Scientist: The surface this nanobody covers is a patch of strands and neighboring loops on a NisI/SpaI family lantibiotic immunity lipoprotein from Bacillaceae.

The target is: MKIDRKLPKYELNKDNLQEIYYQGRTYMIQASKVDRHQLNKPIGKVAETITIDEHHQILSKKELRKIEVIPDQTDEKRTHLNFGWVYSIKDVNPDEEVAVTVNHQFLIAKRK

The starting binder is: EVQLVESGGGLVQAGGSLRLSCVASGITISSATMAWYRQPPGNERDWVATISRRGTEYADSVKGRFTVSRDNAKNTLYLQMNSLEPEDTATYYCWDFYYDIWGQGTLVTVSS

A model of the two together, with the target as the first chain:
């Protein structure tokens, strides 16, 4: 309980959703995946939800509220990126590599 | 159905140039965060370059030699590769981070 609420925030770059930032370190989220059992406990969080249309436009909170009020069938081309926890990887220095939860997958993020 | 299709690979002598293409269908790539990766024979996929709304970024091993760009009218991502070295030999893939989709790859072989 207390530990989870005190986890450091890794900041997401809204202009490049592959980049997260923490304490002067920039990590690039890679396509490479790791399994849950390769991970230690969480060491931080991104905690962002981004909704994107087929033109790769990020929908604002205002735009999303309009969609929720007027249900329709225009959401077939949307995708969501749910950024969750940041984990250290077993036997890996977290200053160089971490894992980030993106849509229920653990993606490697490498120090730039 | 969202698809990425790479082309333009081939055999080239060291010091030569190639331009790879990645044609997207089912999505518009004009403001997407997209990346090129490469998989050398017997190795894992390595990051090469990223293009996003913020601009372009490159792995240290290709800086100054490779240029990523896009042509919105053709919905195509490009990788211009100059001053090729044998170590650039790999299958090259384009990746859309937002949709987590890959092309089938295009083989580049650089001979000495």
């Amino acid at each position: 309980m207390k530990i989870d609420r005190k986890l450091p925030k890794y900041e997401l770059n809204k202009d490049n959703l592959q980049e997260i930032y923490y304490q002067g370190r920039t990590y690039m989220i890679q396509a490479s995946k790791v399994d849950r059992h390769q991970l230690n406990k969480p060491i931080g969080k991104v905690a962002e939800t981004i909704t994107i249309d087929e033109h790769h436009q990020i929908l604002s909170k205002k735009e999303l509220r309009k969609i929720e009020v007027i249900p329709d069938q225009t959401d077939e081309k949307r995708t969501h990126l749910n950024f969750g926890w940041v984990y250290s990887i077993k036997d890996v220095n977290p200053d160089e590599e971490v894992a980030v939860t993106v849509n229920h997958q653990f993606l490697i993020a490498k120090r730039k | 159905e969202v698809q990425l299709v790479e082309s333009g690979g081939g055999l080239v002598q060291a010091g030569g140039s190639l331009r790879l293409s990645c044609v997207a269908s089912g999505i518009t790539i004009s403001s997407a965060t997209m990346a090129w990766y490469r998989q050398p024979p017997g190795n894992e996929r390595d990051w090469v370059a990223t293009i996003s709304r913020r601009g372009t970024e490159y792995a240290d091993s290709v800086k100054g030699r490779f240029t990523v760009s896009r042509d919105n009218a053709k919905n195509t991502l490009y990788l211009q590769m100059n001053s090729l070295e044998p170590e650039d030999t790999a299958t090259y893939y384009c990746w859309d981070f937002y949709y987590d989709i890959w092309g089938q790859g295009t083989l580049v072989t650089v001979s000495s």

Colleague: Structures and binding outcomes alike come from computation, not from lab measurements. Numbering runs sequentially along each chain, without an antibody scheme.

Scientist: Is it correct that the binder mutant E57->F, in CDR2, outperforms the starting design?

Colleague: No, it is predicted to underperform. Binder E57 packs against target M28 and forms a salt bridge with target K112, though it lies near the like charge of target E19. The mutant has no reliable pose, but losing the bridge plausibly outweighs relieving the repulsion. The start remains our working design.

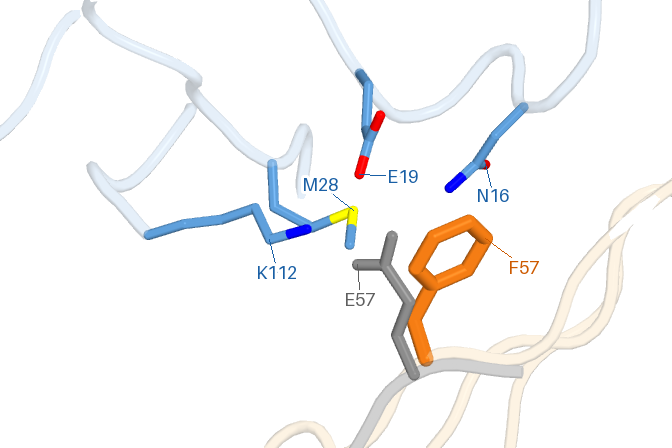
E57->F is shown near target E19, M28 and K112, with the old side chain gray, the new one orange and target residues blue. The close-ups each come from a single predicted structure, whose polar contacts are dashed; the description keeps to bonds found in a majority of the models.

Scientist: What is the expected outcome of D96->E + F97->Y, in CDR3?

Colleague: Probably much weaker binding. Binder D96 hydrogen-bonds to target H56, while binder F97 nestles among target L17, Q18, I29 and F83. A longer acid might misplace the bond, or a hydroxyl might disturb that mostly nonpolar site. The mutant's placement is uncertain, and either could be responsible.

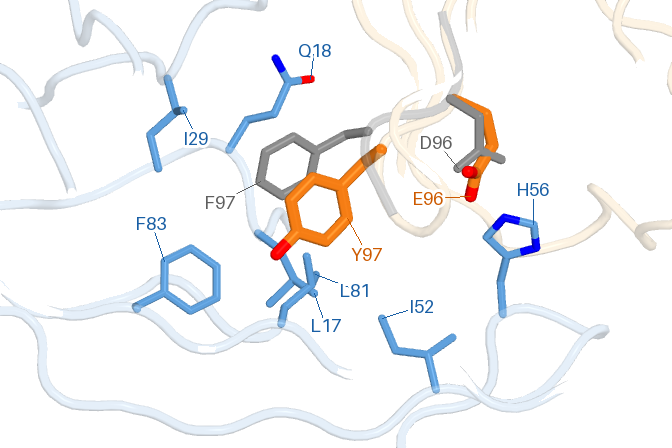
D96->E + F97->Y is overlaid on the earlier pose, near target L17, H56 and F83.

Scientist: Would swapping the working design for T33->F + F97->Y improve our hit?

Colleague: No, it is a large predicted setback. Binder T33, in CDR1, rests against target Q18, which binder F97 also touches. Enlarging both could crowd that spot, but no dependable pose emerges, and neither substitution can be blamed alone.

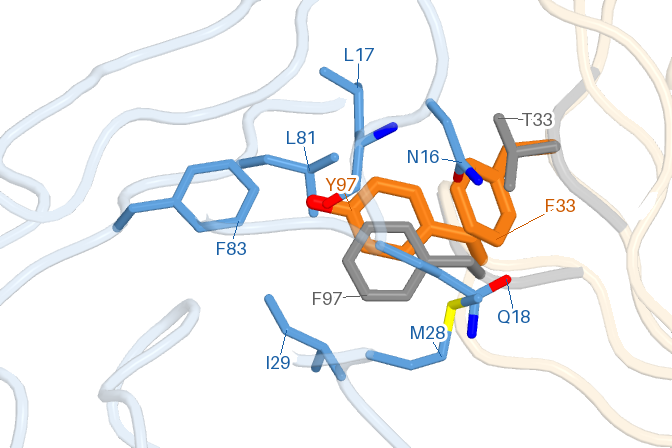
T33->F + F97->Y is overlaid on the earlier pose, near target L17, Q18 and F83.

Scientist: Up, down or flat: how does Y99->I, in CDR3, affect binding?

Colleague: Flat, as modelled. The tyrosine touches target H56 and T79 and hydrogen-bonds to the backbone of target K77. Isoleucine keeps only the T79 contact. New hydrogen bonds from binder S31 and R53 to the target backbone may compensate. We keep Y99.

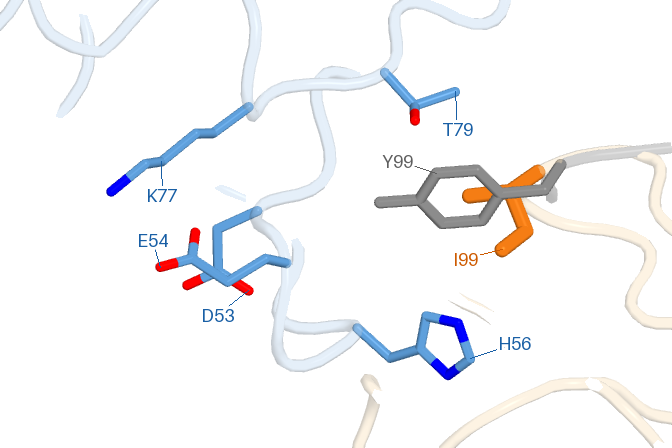
Y99->I is shown beside target H56, K77 and T79.

Scientist: Is S31->Q + F97->G harmful or helpful?

Colleague: Very harmful, the prediction says. Binder S31, in CDR1, hydrogen-bonds to target Q57 and the backbone of target H55. Glutamine may be too long for that, while glycine removes the entire ring from binder position 97. The effects can't be separated, and the new contacts are uncertain.

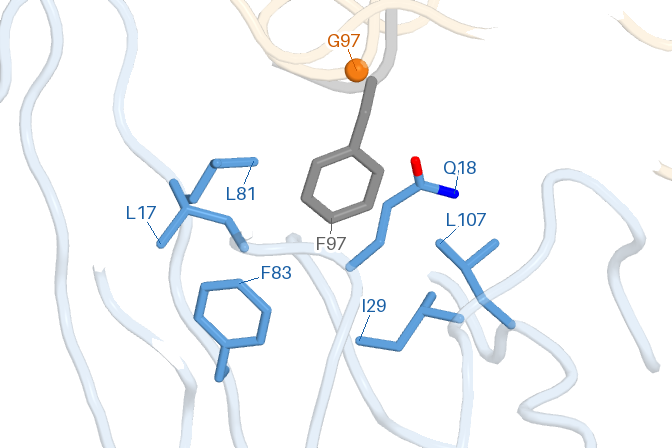
F97->G is overlaid on the earlier pose, among target L17, I29 and F83.

Scientist: Is binding diminished in the F97->W mutant?

Colleague: Yes, predicted binding falls sharply. This time position 97 changes alone. Tryptophan is still aromatic, yet the mutant finds no convincing pose, suggesting that the site around target L17 and F83 cannot accommodate the larger ring system.

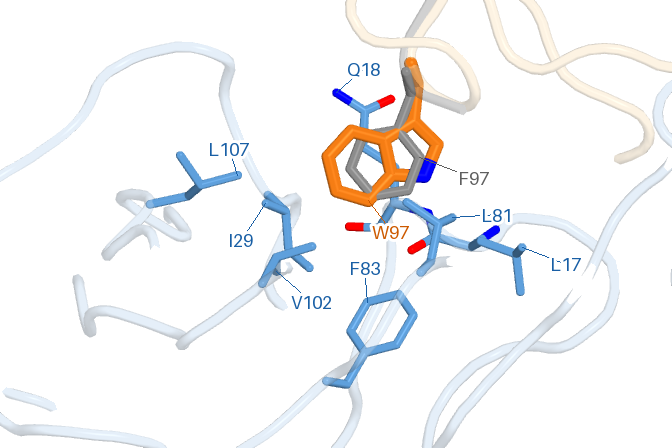
F97->W is shown among target L17, Q18, I29 and F83.

Scientist: Is it correct that T33->M outperforms the working design?

Colleague: No, it is expected to underperform. Methionine is longer than threonine and lacks its hydroxyl, so it may fit poorly against polar target Q18, though there is no trustworthy pose to check. We still hold the starting sequence.

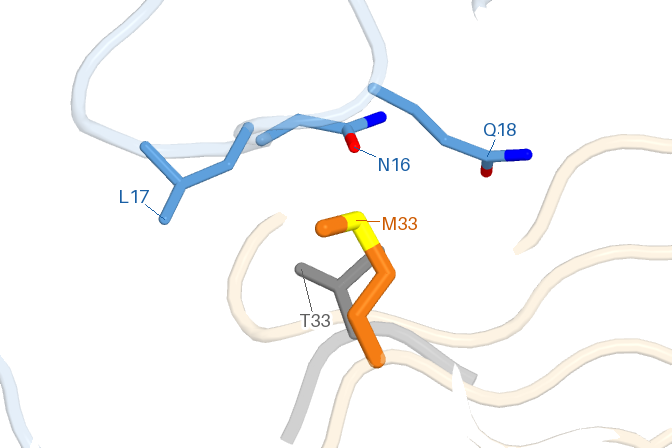
T33->M is shown beside target N16, L17 and Q18.

Scientist: What is the expected outcome of Y99->R?

Colleague: Probably improved binding. Arginine trades the tyrosine's contacts for a hydrogen bond to target H56, and the backbone of binder S30 also bonds to that histidine. Binder I27 and T28 lose contacts along target E54 to H56, so the new bonds seem to be worth more. R99 joins the working design.

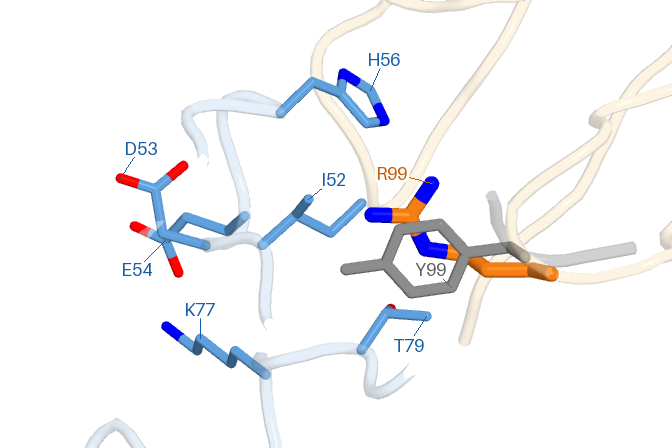
Y99->R is shown beside target E54, H56 and T79.

Scientist: Would switching to T28->K, in CDR1, improve our hit?

Colleague: No, it is a lateral move in the prediction. Both residues hydrogen-bond to target H56 through the backbone, which may explain the indifference. Binder S52 gains a bond to target N16 without evident benefit. We keep T28.

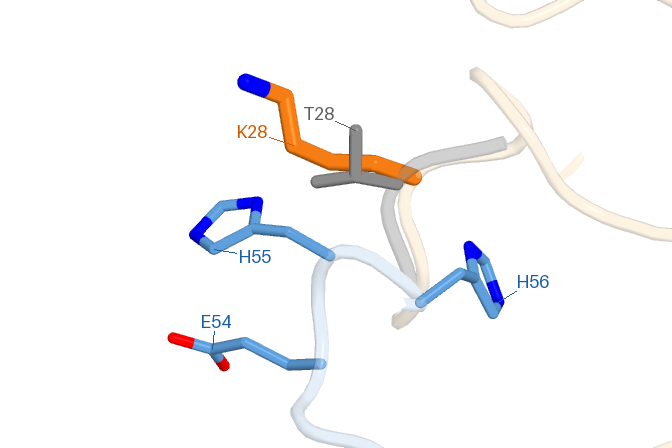
T28->K is shown beside target E54, H55 and H56.

Scientist: Up, down or flat for A32->G, also in CDR1?

Colleague: Down, as computed. Alanine's methyl rests on target H56, which glycine hardly reaches. The loop gains some contacts, but binder T28 and S30 lose their backbone bonds to that histidine, and binder W47 leaves target M28. The methyl may help hold the loop in position, so A32 stays.

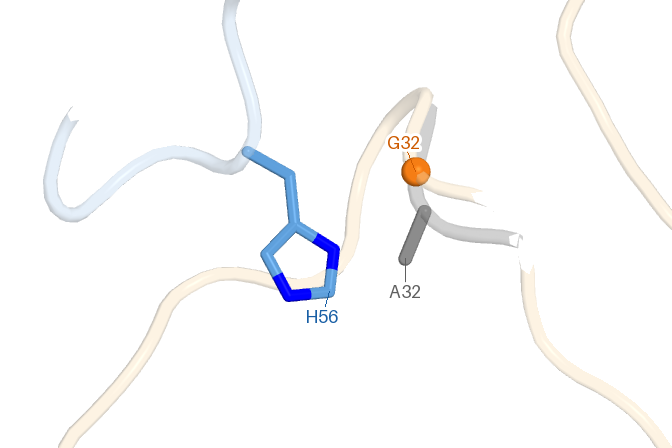
A32->G is shown beside target H56.

Scientist: Is R53->F + F97->A harmful or helpful?

Colleague: Very harmful, by prediction. Binder R53, in CDR2, touches target D15 and hydrogen-bonds to the backbone of target H56. A phenylalanine side chain cannot make that bond, and alanine would leave the site of binder F97 largely empty. Either could explain why the mutant cannot be placed reliably.

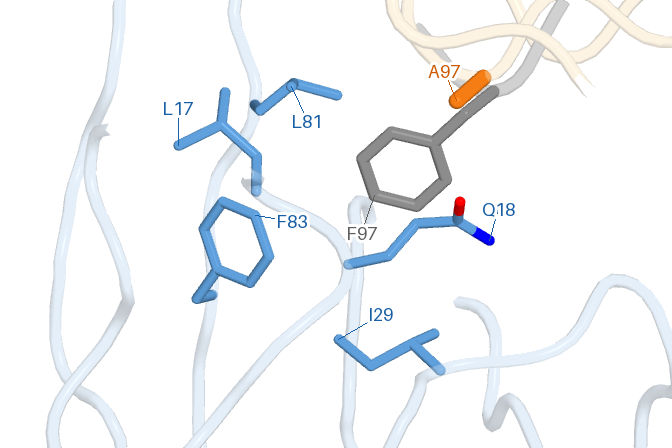
F97->A is overlaid on the earlier pose, among target L17, Q18 and F83.

Scientist: Is binding diminished with S52->T + R99->N?

Colleague: Yes, greatly, as modelled. In CDR2, threonine touches target N16 just as serine does. Binder N99 bonds to target T79 instead of H56, and binder T28 and S30 lose their bonds to H56 too. Despite gains elsewhere, that loosened hold may be the cause, though neither substitution is tested alone. We keep S52 and R99.

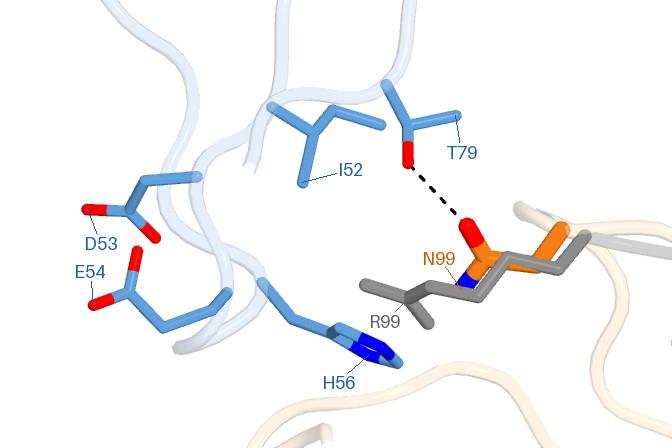
R99->N is shown beside target H56 and T79.

Scientist: Is it correct that T33->N outperforms the working design?

Colleague: Correct, and by a wide predicted margin. Threonine only leans on target Q18. Asparagine keeps that contact and hydrogen-bonds to both target N16 and Q18, although binder Y37 loses its bond to target Q30. A compact amide that both donates and accepts hydrogen bonds seems well matched to these polar residues. N33 is carried forward.

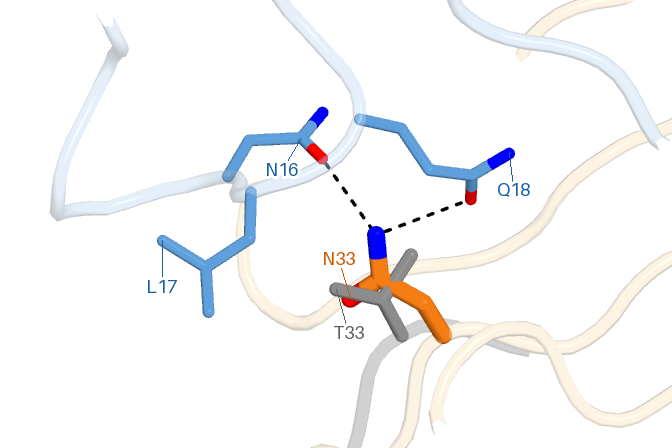
T33->N is shown beside target N16, L17 and Q18.

Scientist: What is the expected outcome of S30->V + T50->N?

Colleague: Probably stronger binding. In CDR1, valine preserves serine's backbone bond to target H56. In CDR2, threonine only grazes target Q18 and M28, whereas asparagine hydrogen-bonds to the first and packs against the second. That points toward binder N50, but doesn't isolate it. Both substitutions enter the working design.

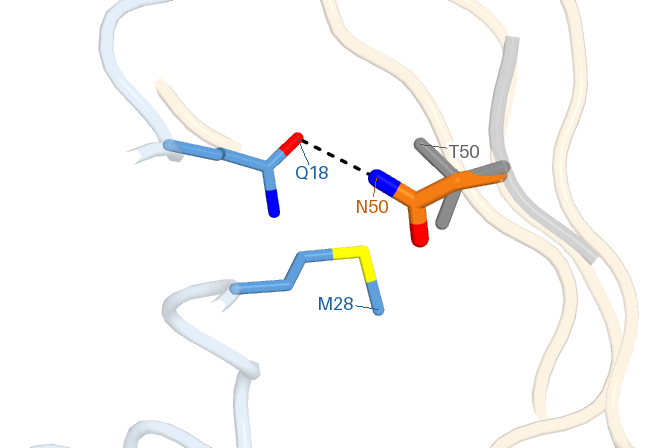
T50->N is shown beside target Q18 and M28.

Scientist: Would taking Y98->L, in CDR3, improve our hit?

Colleague: No, a setback is predicted. Tyrosine lies against target L17, I52, H56 and L81. Leucine exchanges target L17 for T79, and binder V30 and R99 lose their bonds to target H56. The broad ring may brace that histidine for its partners. We keep Y98.

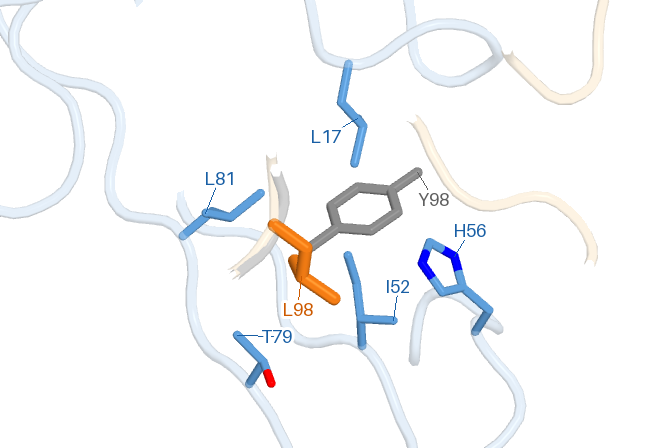
Y98->L is shown among target L17, I52, H56, T79 and L81.

Scientist: Up, down or flat for E57->N?

Colleague: Down, in the prediction. The shorter, neutral asparagine only brushes target K112, so the salt bridge disappears, and binder N50 loses its contacts with target Q18 and M28. As with phenylalanine, escaping the charge of target E19 apparently doesn't repay the loss. Binder E57 stays.

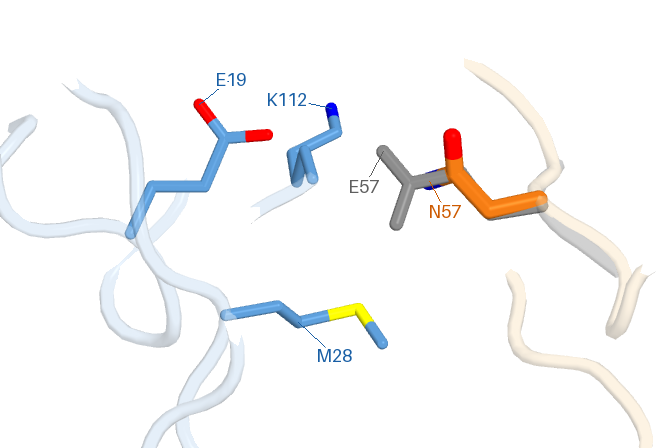
E57->N is shown beside target E19, M28 and K112.

Scientist: Is N33->F harmful or helpful?

Colleague: Very harmful to computed binding. The ring touches target N16 and Q18 but cannot replace asparagine's hydrogen bonds. Binder A32 gains a backbone bond to target H56, yet binder N50 and F97 lose contact with target M28 and F83, respectively. As with methionine, nonpolar bulk seems unsuited here. We keep N33.

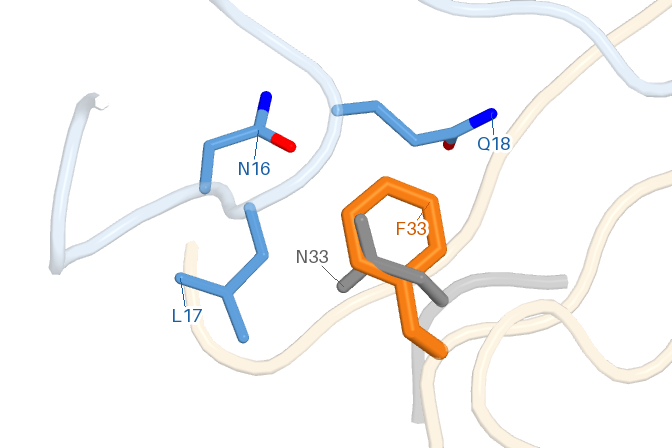
N33->F is shown beside target N16, L17 and Q18.

Scientist: Which design comes out best overall?

Colleague: The one carrying S30->V + T33->N + T50->N + Y99->R. It is predicted to bind far better than the start, with a confidently modelled interface.

Its sequence is: EVQLVESGGGLVQAGGSLRLSCVASGITIVSANMAWYRQPPGNERDWVANISRRGTEYADSVKGRFTVSRDNAKNTLYLQMNSLEPEDTATYYCWDFYRDIWGQGTLVTVSS

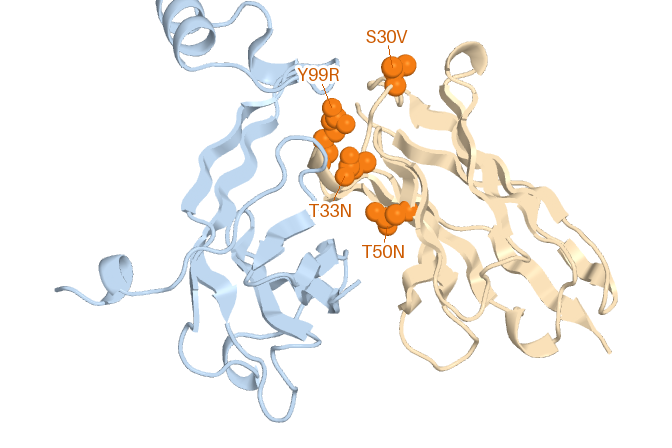
The whole final complex is shown with the target pale blue, the binder pale orange and side chains that differ from the start as orange spheres.

Scientist: So what does this target want from a binder?

Colleague: The predictions favor an aromatic core in CDR3, with binder F97 against target L17, Q18 and F83, and binder Y98 against target L17, I52, H56 and L81. Around it they favor polar partners: binder N33 for target N16 and Q18, probably binder N50 for that same glutamine, binder R99 and the CDR1 backbone for target H56, and binder E57 for target K112. The binder's framework residues Y37, W47 and W102 cover target M28, Q30 and A31, though no substitution tests them.

On the binder, the predictions argue against resizing the ring at 97, most directly for tryptophan, and against leucine at 98, glycine at 32, nonpolar bulk at 33 and losing the acid at 57.